# Mutating a minibinder against a circadian clock-controlled protein

The target is the circadian clock-controlled protein of Zophobas morio.

Target sequence: MRTLLTFVPLLVLSTAAKIPPNFHKCNRNSPDFQTCLLQSARKGILELVRPYPELTIPSLDPFELPEATIGGTEGPVNIQQKFKKCKFYGLPKLQVDDFEFSFQEKWAKLSGVFPEIQMLCDYEMKGQVLVVPVDGKGNSTIILKNVKVWDVLSYEETKKKGKTYPRFKTSSLKIDPELVVFDFESRVDKAFTDNLNLVLNDNWKAIFGDVKGSYEQMFDQIVLSVVNSFFTKVTLEEAFDSA

Starting binder sequence: MLTEEEEIEAEYMSNKRYLKYYEKEYRRYKRKLKKSNGGDDDEVEFLKMIIKVLSRLIRVTRKSIAELKRMAQ

Backbone model:
């Protein structure tokens, strides 16, 4: 009679996900906790070259973003930038320099260097970059080289059935590339894209400096979305060991 | 569908239009810099950057026009 009762407990267990064995869990009470975090982050980033749908983790190779809108500022770049079908290459090659987690203060900190990020999108832009009128669409390639990165996240806790679910509220990403290379293509007006690329690349520090905050804000939302999606599936008690 | 000859002519005309625009803006920004009279350091630095950009665009556009002219026939 009672093989049906055997399967009911299994269905209940599927509401919270387990960390796959190819990821290392650090003991939050160990004196080596911070060292373990750093090593686990360095190894873990290498595993994110495919999606983990059970954990709501997208692939980082490439990371795909269907759409992004970057608004201009009052400075040298006064344009509306719409990017579609974006692919980001190079994210799994992040060299993690530091990764810290505080359960008492409820924050996480990451720093590191991306050797190279390539952002390939369909673009649509309208406005003005410096004095160059911009009105065009096509394909774009933006390459960021030796990108120093810092991120500070903060979270709140929710208890559910004795388990702790963090909800990350803020992300304060900062990026500092050594070089940005722009390549916008259009089949309609070659003179336009040649002039635009010349201006962008000759003045990349001013151009990127003007839009950097908008890019940081976009990635803040992506980081929060991914991290929070993961923690809808995984509790703190599952993500970390304790003794 | 444009022929190669028609594409070269269109690009030539486009570059001439951009050159006229860049030369006009160059003169305008040179006047603005002259009138800035040592004002806001950020504004003066911006004007100098724009003038430098326009000078580079003028030089490159003139080279493109000359090359396109040679390619036409």
């Amino acid at each position: 009679m009672r093989t049906l009762l055997t399967f009911v407990p299994l269905l209940v267990l599927s509401t919270a996900a387990k960390i796959p064995p190819n990821f290392h869990k650090c003991n939050r009470n160990s004196p080596d906790f911070q060292t373990c975090l750093l090593q686990s982050a360095r190894k873990g980033i290498l595993e994110l070259v495919r999606p983990y749908p059970e954990l709501t983790i997208p692939s980082l190779d490439p990371f795909e973003l269907p759409e992004a809108t970057i608004g201009g500022t009052e400075g040298p770049v006064n344009i509306q930038q719409k990017f579609k079908k974006c692919k980001f290459y190079g994210l799994p090659k992040l060299q993690v320099d530091d990764f810290e987690f505080s359960f008492q203060e409820k924050w996480a900190k990451l720093s590191g260097v991306f050797p190279e990020i390539q952002m390939l999108c369909d673009y649509e832009m309208k406005g003005q970059v410096l004095v160059v009128p911009v009105d065009g669409k096509g394909n774009s390639t933006i390459i960021l080289k030796n990108v120093k990165v810092w991120d500070v996240l903060s979270y709140e806790e929710t208890k559910k059935k004795g388990k702790t679910y963090p909800r990350f509220k803020t992300s304060s990403l900062k990026i500092d590339p050594e070089l940005v290379v722009f390549d916008f293509e259009s089949r309609v007006d070659k003179a336009f894209t040649d002039n635009l690329n010349l201006v962008l690349n000759d003045n990349w520090k001013a151009i990127f400096g003007d839009v950097k905050g908008s890019y940081e804000q976009m990635f803040d939302q992506i980081v929060l979305s991914v991290v929070n999606s993961f923690f809808t599936k995984v509790t703190l008690e599952e993500a970390f060991d304790s003794a | 569908m444009l022929t190669e000859e028609e594409e070269i002519e269109a690009e030539y005309m486009s570059n001439k239009r951009y050159l006229k625009y860049y030369e006009k803006e160059y003169r305008r920004y040179k006047r603005k810099l002259k009138k800035s009279n040592g004002g806001d350091d950020d504004e003066v630095e911006f004007l100098k950057m724009i003038i430098k950009v326009l000078s580079r665009l003028i030089r490159v556009t003139r080279k493109s026009i000359a090359e396109l002219k040679r390619m036409a026939q």

All structures and changes in binding described here are computational predictions, not experimental observations.

## Design 1: Glu11 to Asp

The Glu11 to Asp variant is predicted to bind neither better nor worse than the starting binder, which remains the working design. Glu11, in the binder's first helix, rests against target Lys190 and lies near the like charge of target Asp194. Aspartate, one carbon shorter, only grazes target Lys190 and Ala191, so reduced packing may offset reduced repulsion.

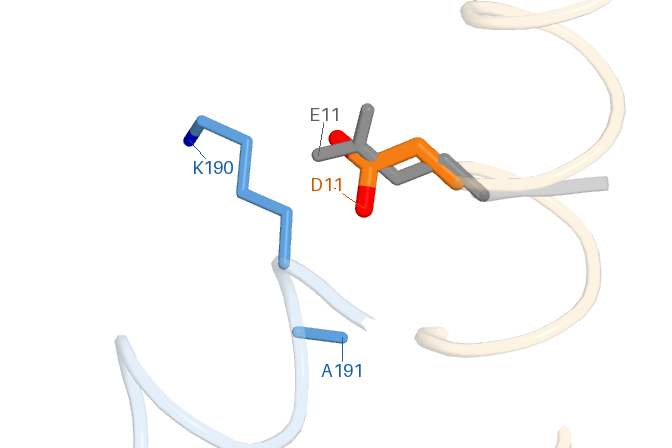
Glu11 (gray) to Asp (orange), with target Lys190 and Ala191 in blue. These views use one predicted model apiece and draw its polar contacts as dashes; only those that persist from model to model count as bonds in the text.

## Design 2: Tyr22 to Phe

Once Tyr22 is mutated to Phe, the predicted interaction is strengthened, and this becomes the working design. The first-helix tyrosine both touches and hydrogen-bonds to target Asn195. Phenylalanine lacks the hydroxyl and keeps only the packing. Elsewhere, binder Leu57 gains contact with target Leu198, while binder Tyr18 loses its hydrogen bond to target Asp189. The hydroxyl at position 22 may cost more to strip of water than its bond repays.

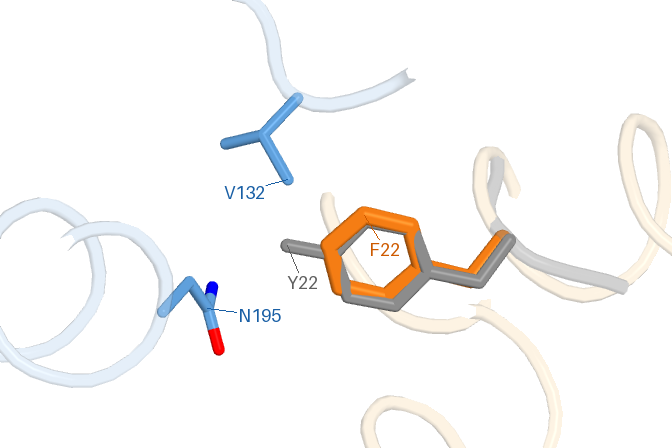
Tyr22 to Phe, with target Val132 and Asn195.

## Design 3: Tyr21 to His

In terms of predicted binding, Tyr21 to His is neither a gain nor a loss, so Tyr21 stays. From the first helix, either ring hydrogen-bonds to the backbone of target Val131 and lies against target Pro133, suggesting that both can fill this role. New contacts of binder Tyr18 with target Pro133, and of binder Phe22 with target Val132, bring no evident benefit.

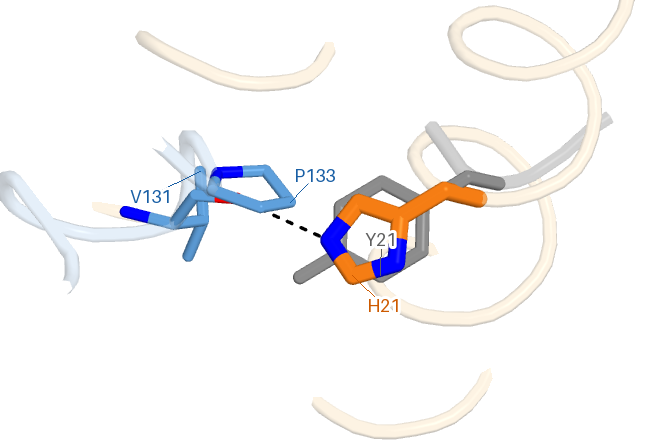
Tyr21 to His, with target Val131 and Pro133.

## Design 4: Tyr29 to Phe

With Tyr29 mutated to Phe, modelled binding appears unaffected, and the tyrosine is retained. Both rings reach from the first helix to target Val131, a nonpolar contact that seems not to need the hydroxyl.

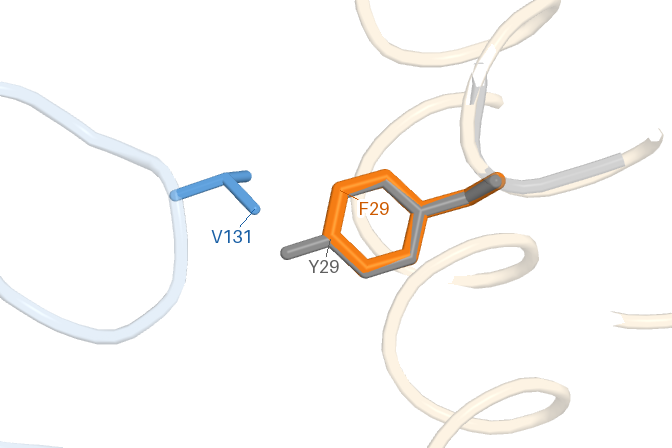
Tyr29 to Phe, with target Val131.

## Design 5: Phe22 to Leu

The Phe22 to Leu variant is predicted to bind far worse than the working design and is discarded. Phe22 lies against target Asn195, but with leucine the binder cannot be placed reliably on the target, leaving no new contacts to compare. Hydrophobicity alone seems insufficient here, and the broad, flat ring may matter.

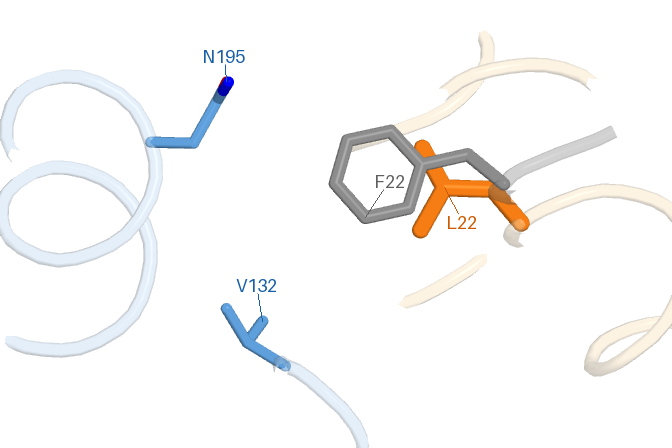
Phe22 to Leu, with target Val132 and Asn195.

## Design 6: Ile50 to Leu

After Ile50 is mutated to Leu, the computed interaction is about as strong as before, so Ile50 remains. In the binder's second helix, both isomers meet the hydrophobic side chains of target Leu130 and Val131. Binder Tyr29 loses contact with target Val131, at no apparent cost.

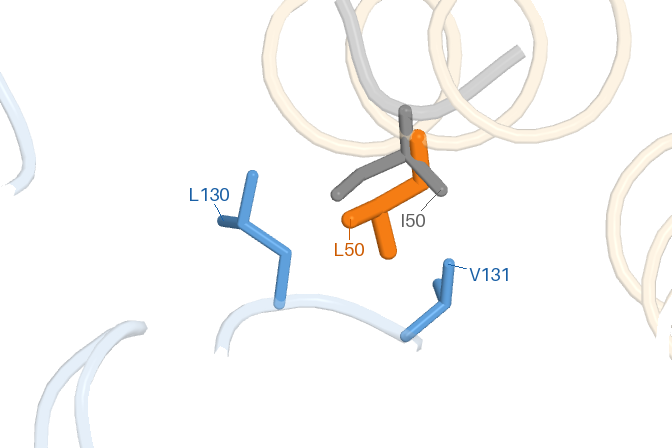
Ile50 to Leu, with target Leu130 and Val131.

## Design 7: Leu57 to Ile

For predicted binding, Leu57 to Ile is neither an advance nor a setback, and it is not adopted. Leu57, in the second helix, touches target Asn195, Leu198 and Val199. Isoleucine gives up the last of these, while binder Arg56 gains packing against target Asp202, which may compensate.

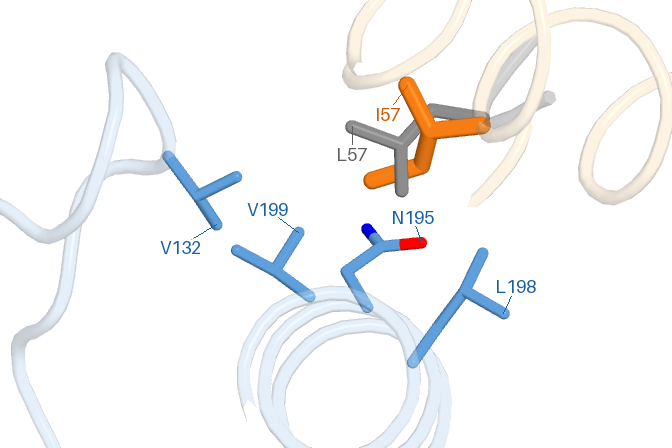
Leu57 to Ile, with target Val132, Asn195, Leu198 and Val199.

## Design 8: Arg17 to His

In the presence of Arg17 to His, predicted binding appears unchanged, and the working design keeps arginine. Neither side chain at this first-helix position makes a lasting contact with the target, which probably explains why the change in size and charge matters so little.

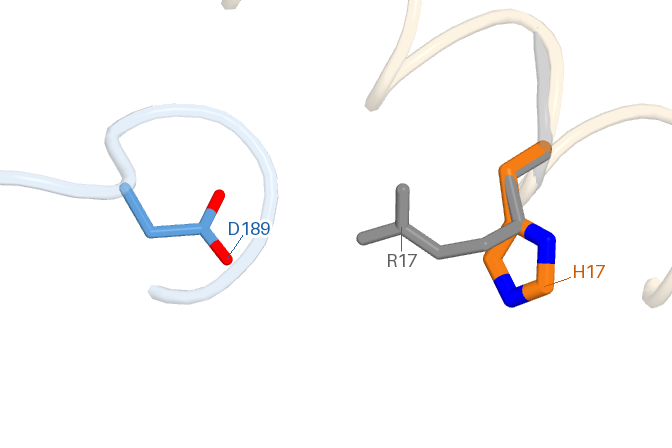
Arg17 to His, with target Asp189.

## Design 9: Phe22 to Asn

The Phe22 to Asn variant looks, by prediction, like a worse binder than the working design, so Phe22 stays. The small polar amide replaces the ring's packing against target Asn195 with a hydrogen bond. Binder Asn15 and Tyr18 also gain contacts, with target Ala191 and Asn195 respectively. Taken with tyrosine and leucine, this suggests that an aromatic surface is worth more at position 22 than a hydrogen bond.

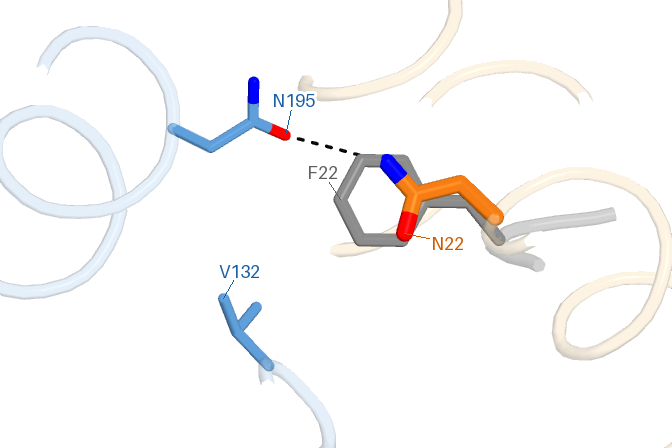
Phe22 to Asn, with target Val132 and Asn195.

## Design 10: Phe46 to Met

Once Phe46 is mutated to Met, the modelled interaction is preserved at the same level, and the working design is unchanged. Either side chain extends from the second helix to target Pro76, so a flexible nonpolar chain can apparently stand in for this ring. Binder Val53 gains contact with target Val199 as binder Ile50 loses contact with target Leu130.

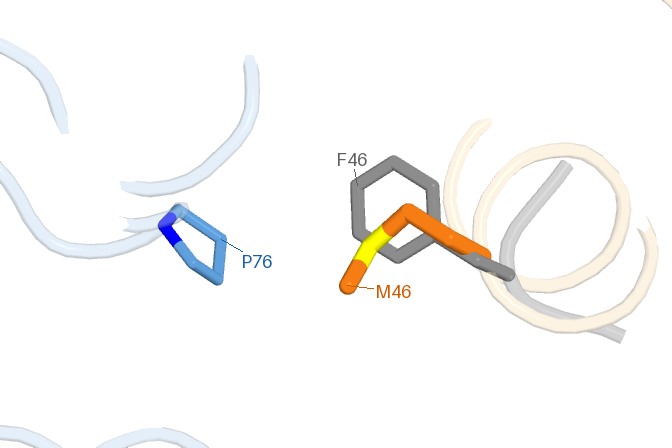
Phe46 to Met, with target Pro76.

## Design 11: Val60 to Leu

In terms of predicted binding, Val60 to Leu is an improvement, and it joins Phe22 in the working design. From the second helix, valine reaches only target Leu198, whereas the longer leucine also reaches target Asn195.

The first helix changes its contacts too. Binder Glu11 gains a hydrogen bond to the backbone of target Lys190 and leaves the vicinity of target Asp194 to rest against another like charge, target Asp189. Binder Tyr18 loses contact with target Ala191, and binder Phe22 with target Asn195. The gain plausibly reflects fuller coverage of the target helix by leucine, though these shifts may contribute.

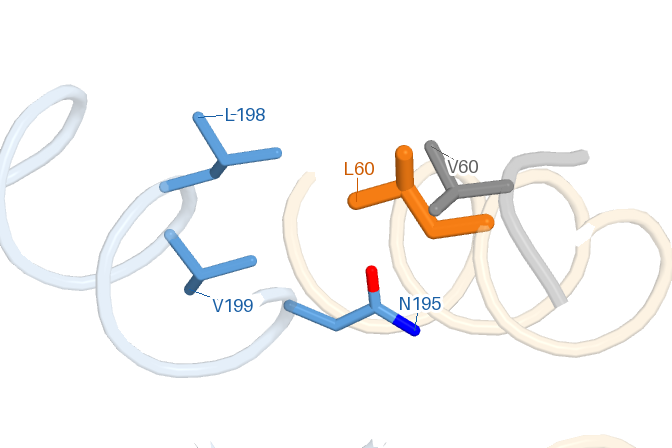
Val60 to Leu, with target Asn195, Leu198 and Val199.

## Design 12: Ile50 to Leu

With Ile50 mutated to Leu, now alongside Leu60, predicted binding appears diminished, and the mutation is dropped. Leucine still touches target Leu130 and Val131, so the local contacts do not explain the decline, although binder Leu57 does lose contact with target Asn195. The same mutation is neutral in Design 6, which illustrates how an effect can depend on the rest of the sequence.

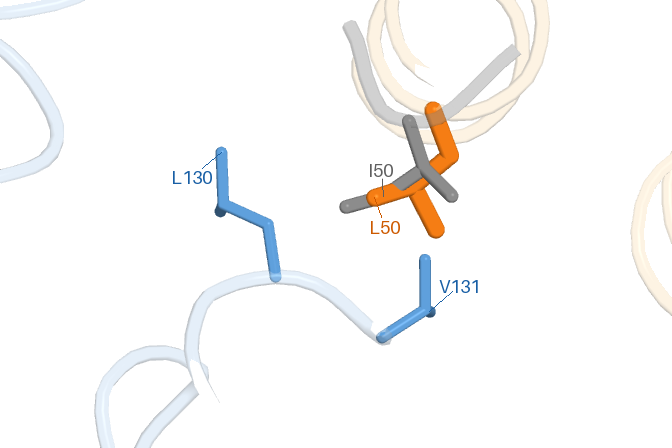
Ile50 to Leu, with target Leu130 and Val131.

## Design 13: Asn15 to Phe

The Asn15 to Phe variant is expected to be a far worse binder than the working design and is set aside. Asn15, in the first helix, only brushes target Asp189, Ala191 and Phe192. Phenylalanine settles against target Ala191, and binder Tyr18, Phe22 and Leu57 all gain packing. However, binder Glu11 loses its contact with target Asp189 and its hydrogen bond to the backbone of target Lys190. The bulky ring may push this end of the helix out of position.

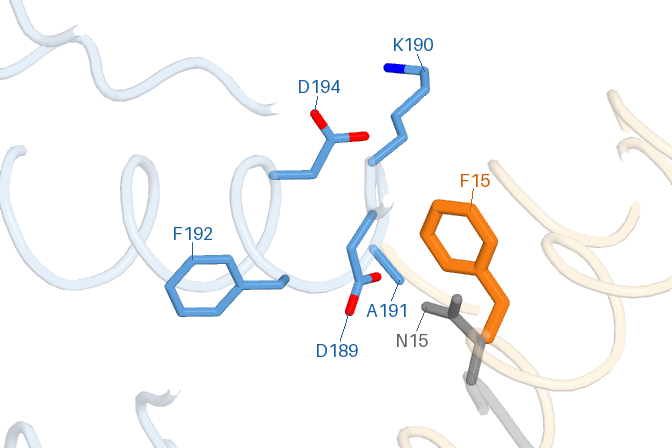
Asn15 to Phe, with target Asp189, Lys190, Ala191, Phe192 and Asp194.

## Design 14: Glu11 to Tyr

Once Glu11 is mutated to Tyr, the predicted interaction is undermined, so Glu11 is kept. Despite lying against target Asp189, the glutamate hydrogen-bonds to the backbone of target Lys190 and Ala191. Tyrosine removes the repulsion and touches both of those residues, but its hydrogen bonds go to the side chains of target Lys190 and Asp194.

Binder Phe22, Phe46 and Val53 also lose their contacts with target Val132, Pro76 and Val199 respectively, although other packing forms. Since aspartate is tolerated in the starting binder, a modestly sized acid may fit here better than a large ring.

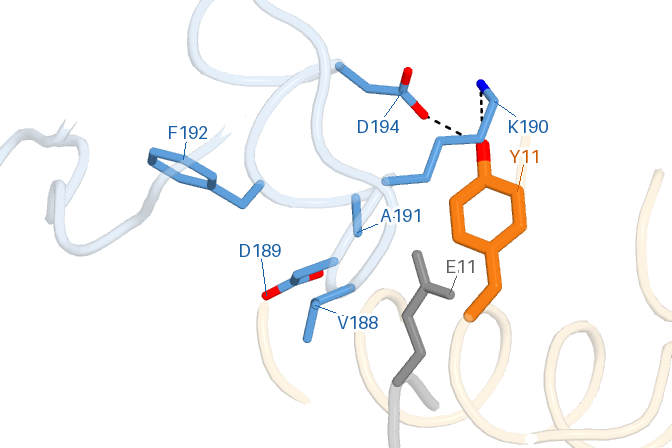
Glu11 to Tyr, with target residues including Asp189, Lys190, Ala191 and Asp194.

## Design 15: Leu60 to Ile

For computed binding, Leu60 to Ile is a large step backward, and Leu60 stays. Isoleucine keeps contact with target Leu198 but trades target Asn195 for the charged Asp194. Among other shifts, binder Phe22 moves from target Val132 to Asn195, and binder Phe46 loses target Pro76. Isoleucine and valine both branch next to the backbone, and both fare worse than leucine, suggesting that branching farther out suits this site.

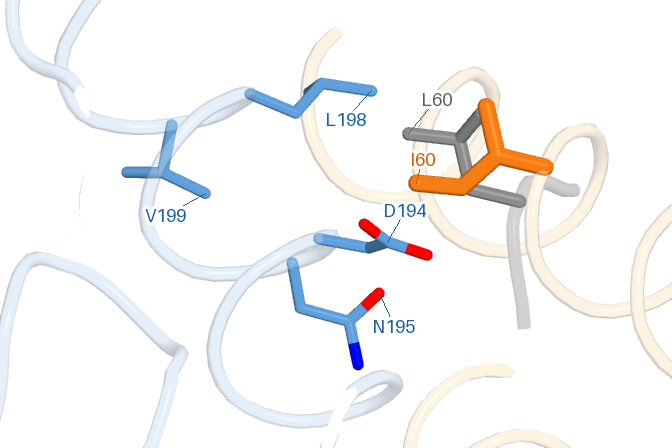
Leu60 to Ile, with target Asp194, Asn195, Leu198 and Val199.

## The final design and what the target favors

The best binder is Design 11, which carries Tyr22 to Phe and Val60 to Leu. It is predicted to bind far better than the starting binder, and its interface is modelled with confidence.

Final binder sequence: MLTEEEEIEAEYMSNKRYLKYFEKEYRRYKRKLKKSNGGDDDEVEFLKMIIKVLSRLIRLTRKSIAELKRMAQ

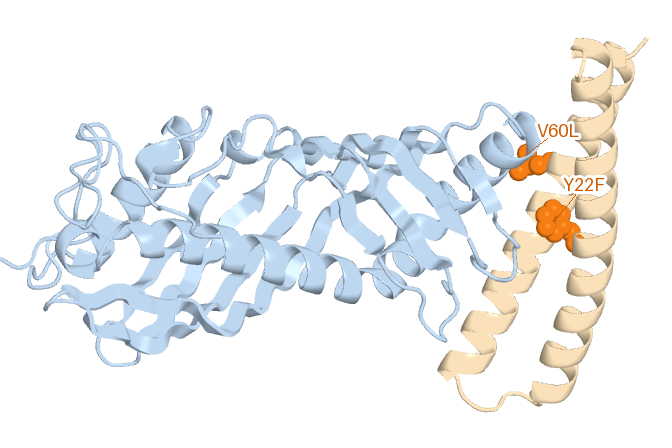
The final complex, with the target in pale blue, the binder in pale orange, and binder Phe22 and Leu60 as orange spheres.

The predictions favor a binder that covers the target's hydrophobic loop from Leu130 to Pro133. Binder Tyr18, Tyr21, Phe22 and Tyr29 meet it with aromatic rings, the first two also hydrogen-bonding to its backbone, while binder Met49, Ile50 and Leu54 add nonpolar packing. Phenylalanine is the best residue tried at position 22. Histidine at 21, phenylalanine at 29 and, beside target Pro76, methionine at 46 are each tolerated, though all are tested only before Leu60 is introduced.

Along the target's helical surface at Asn195, Leu198 and Val199, the predictions favor aliphatic side chains at binder positions 53, 57 and 60, with leucine specifically at 60. Polar contacts flank this strip: binder Arg56 forms a salt bridge with target Asp202, and binder Ser64 hydrogen-bonds to target Asn195. At binder position 11, glutamate engages the backbone of target Lys190 and Ala191.

The predictions disfavor losing the ring at binder position 22, placing a bulky aromatic at 11 or 15, using a β-branched residue at 60, and combining Leu50 with Leu60.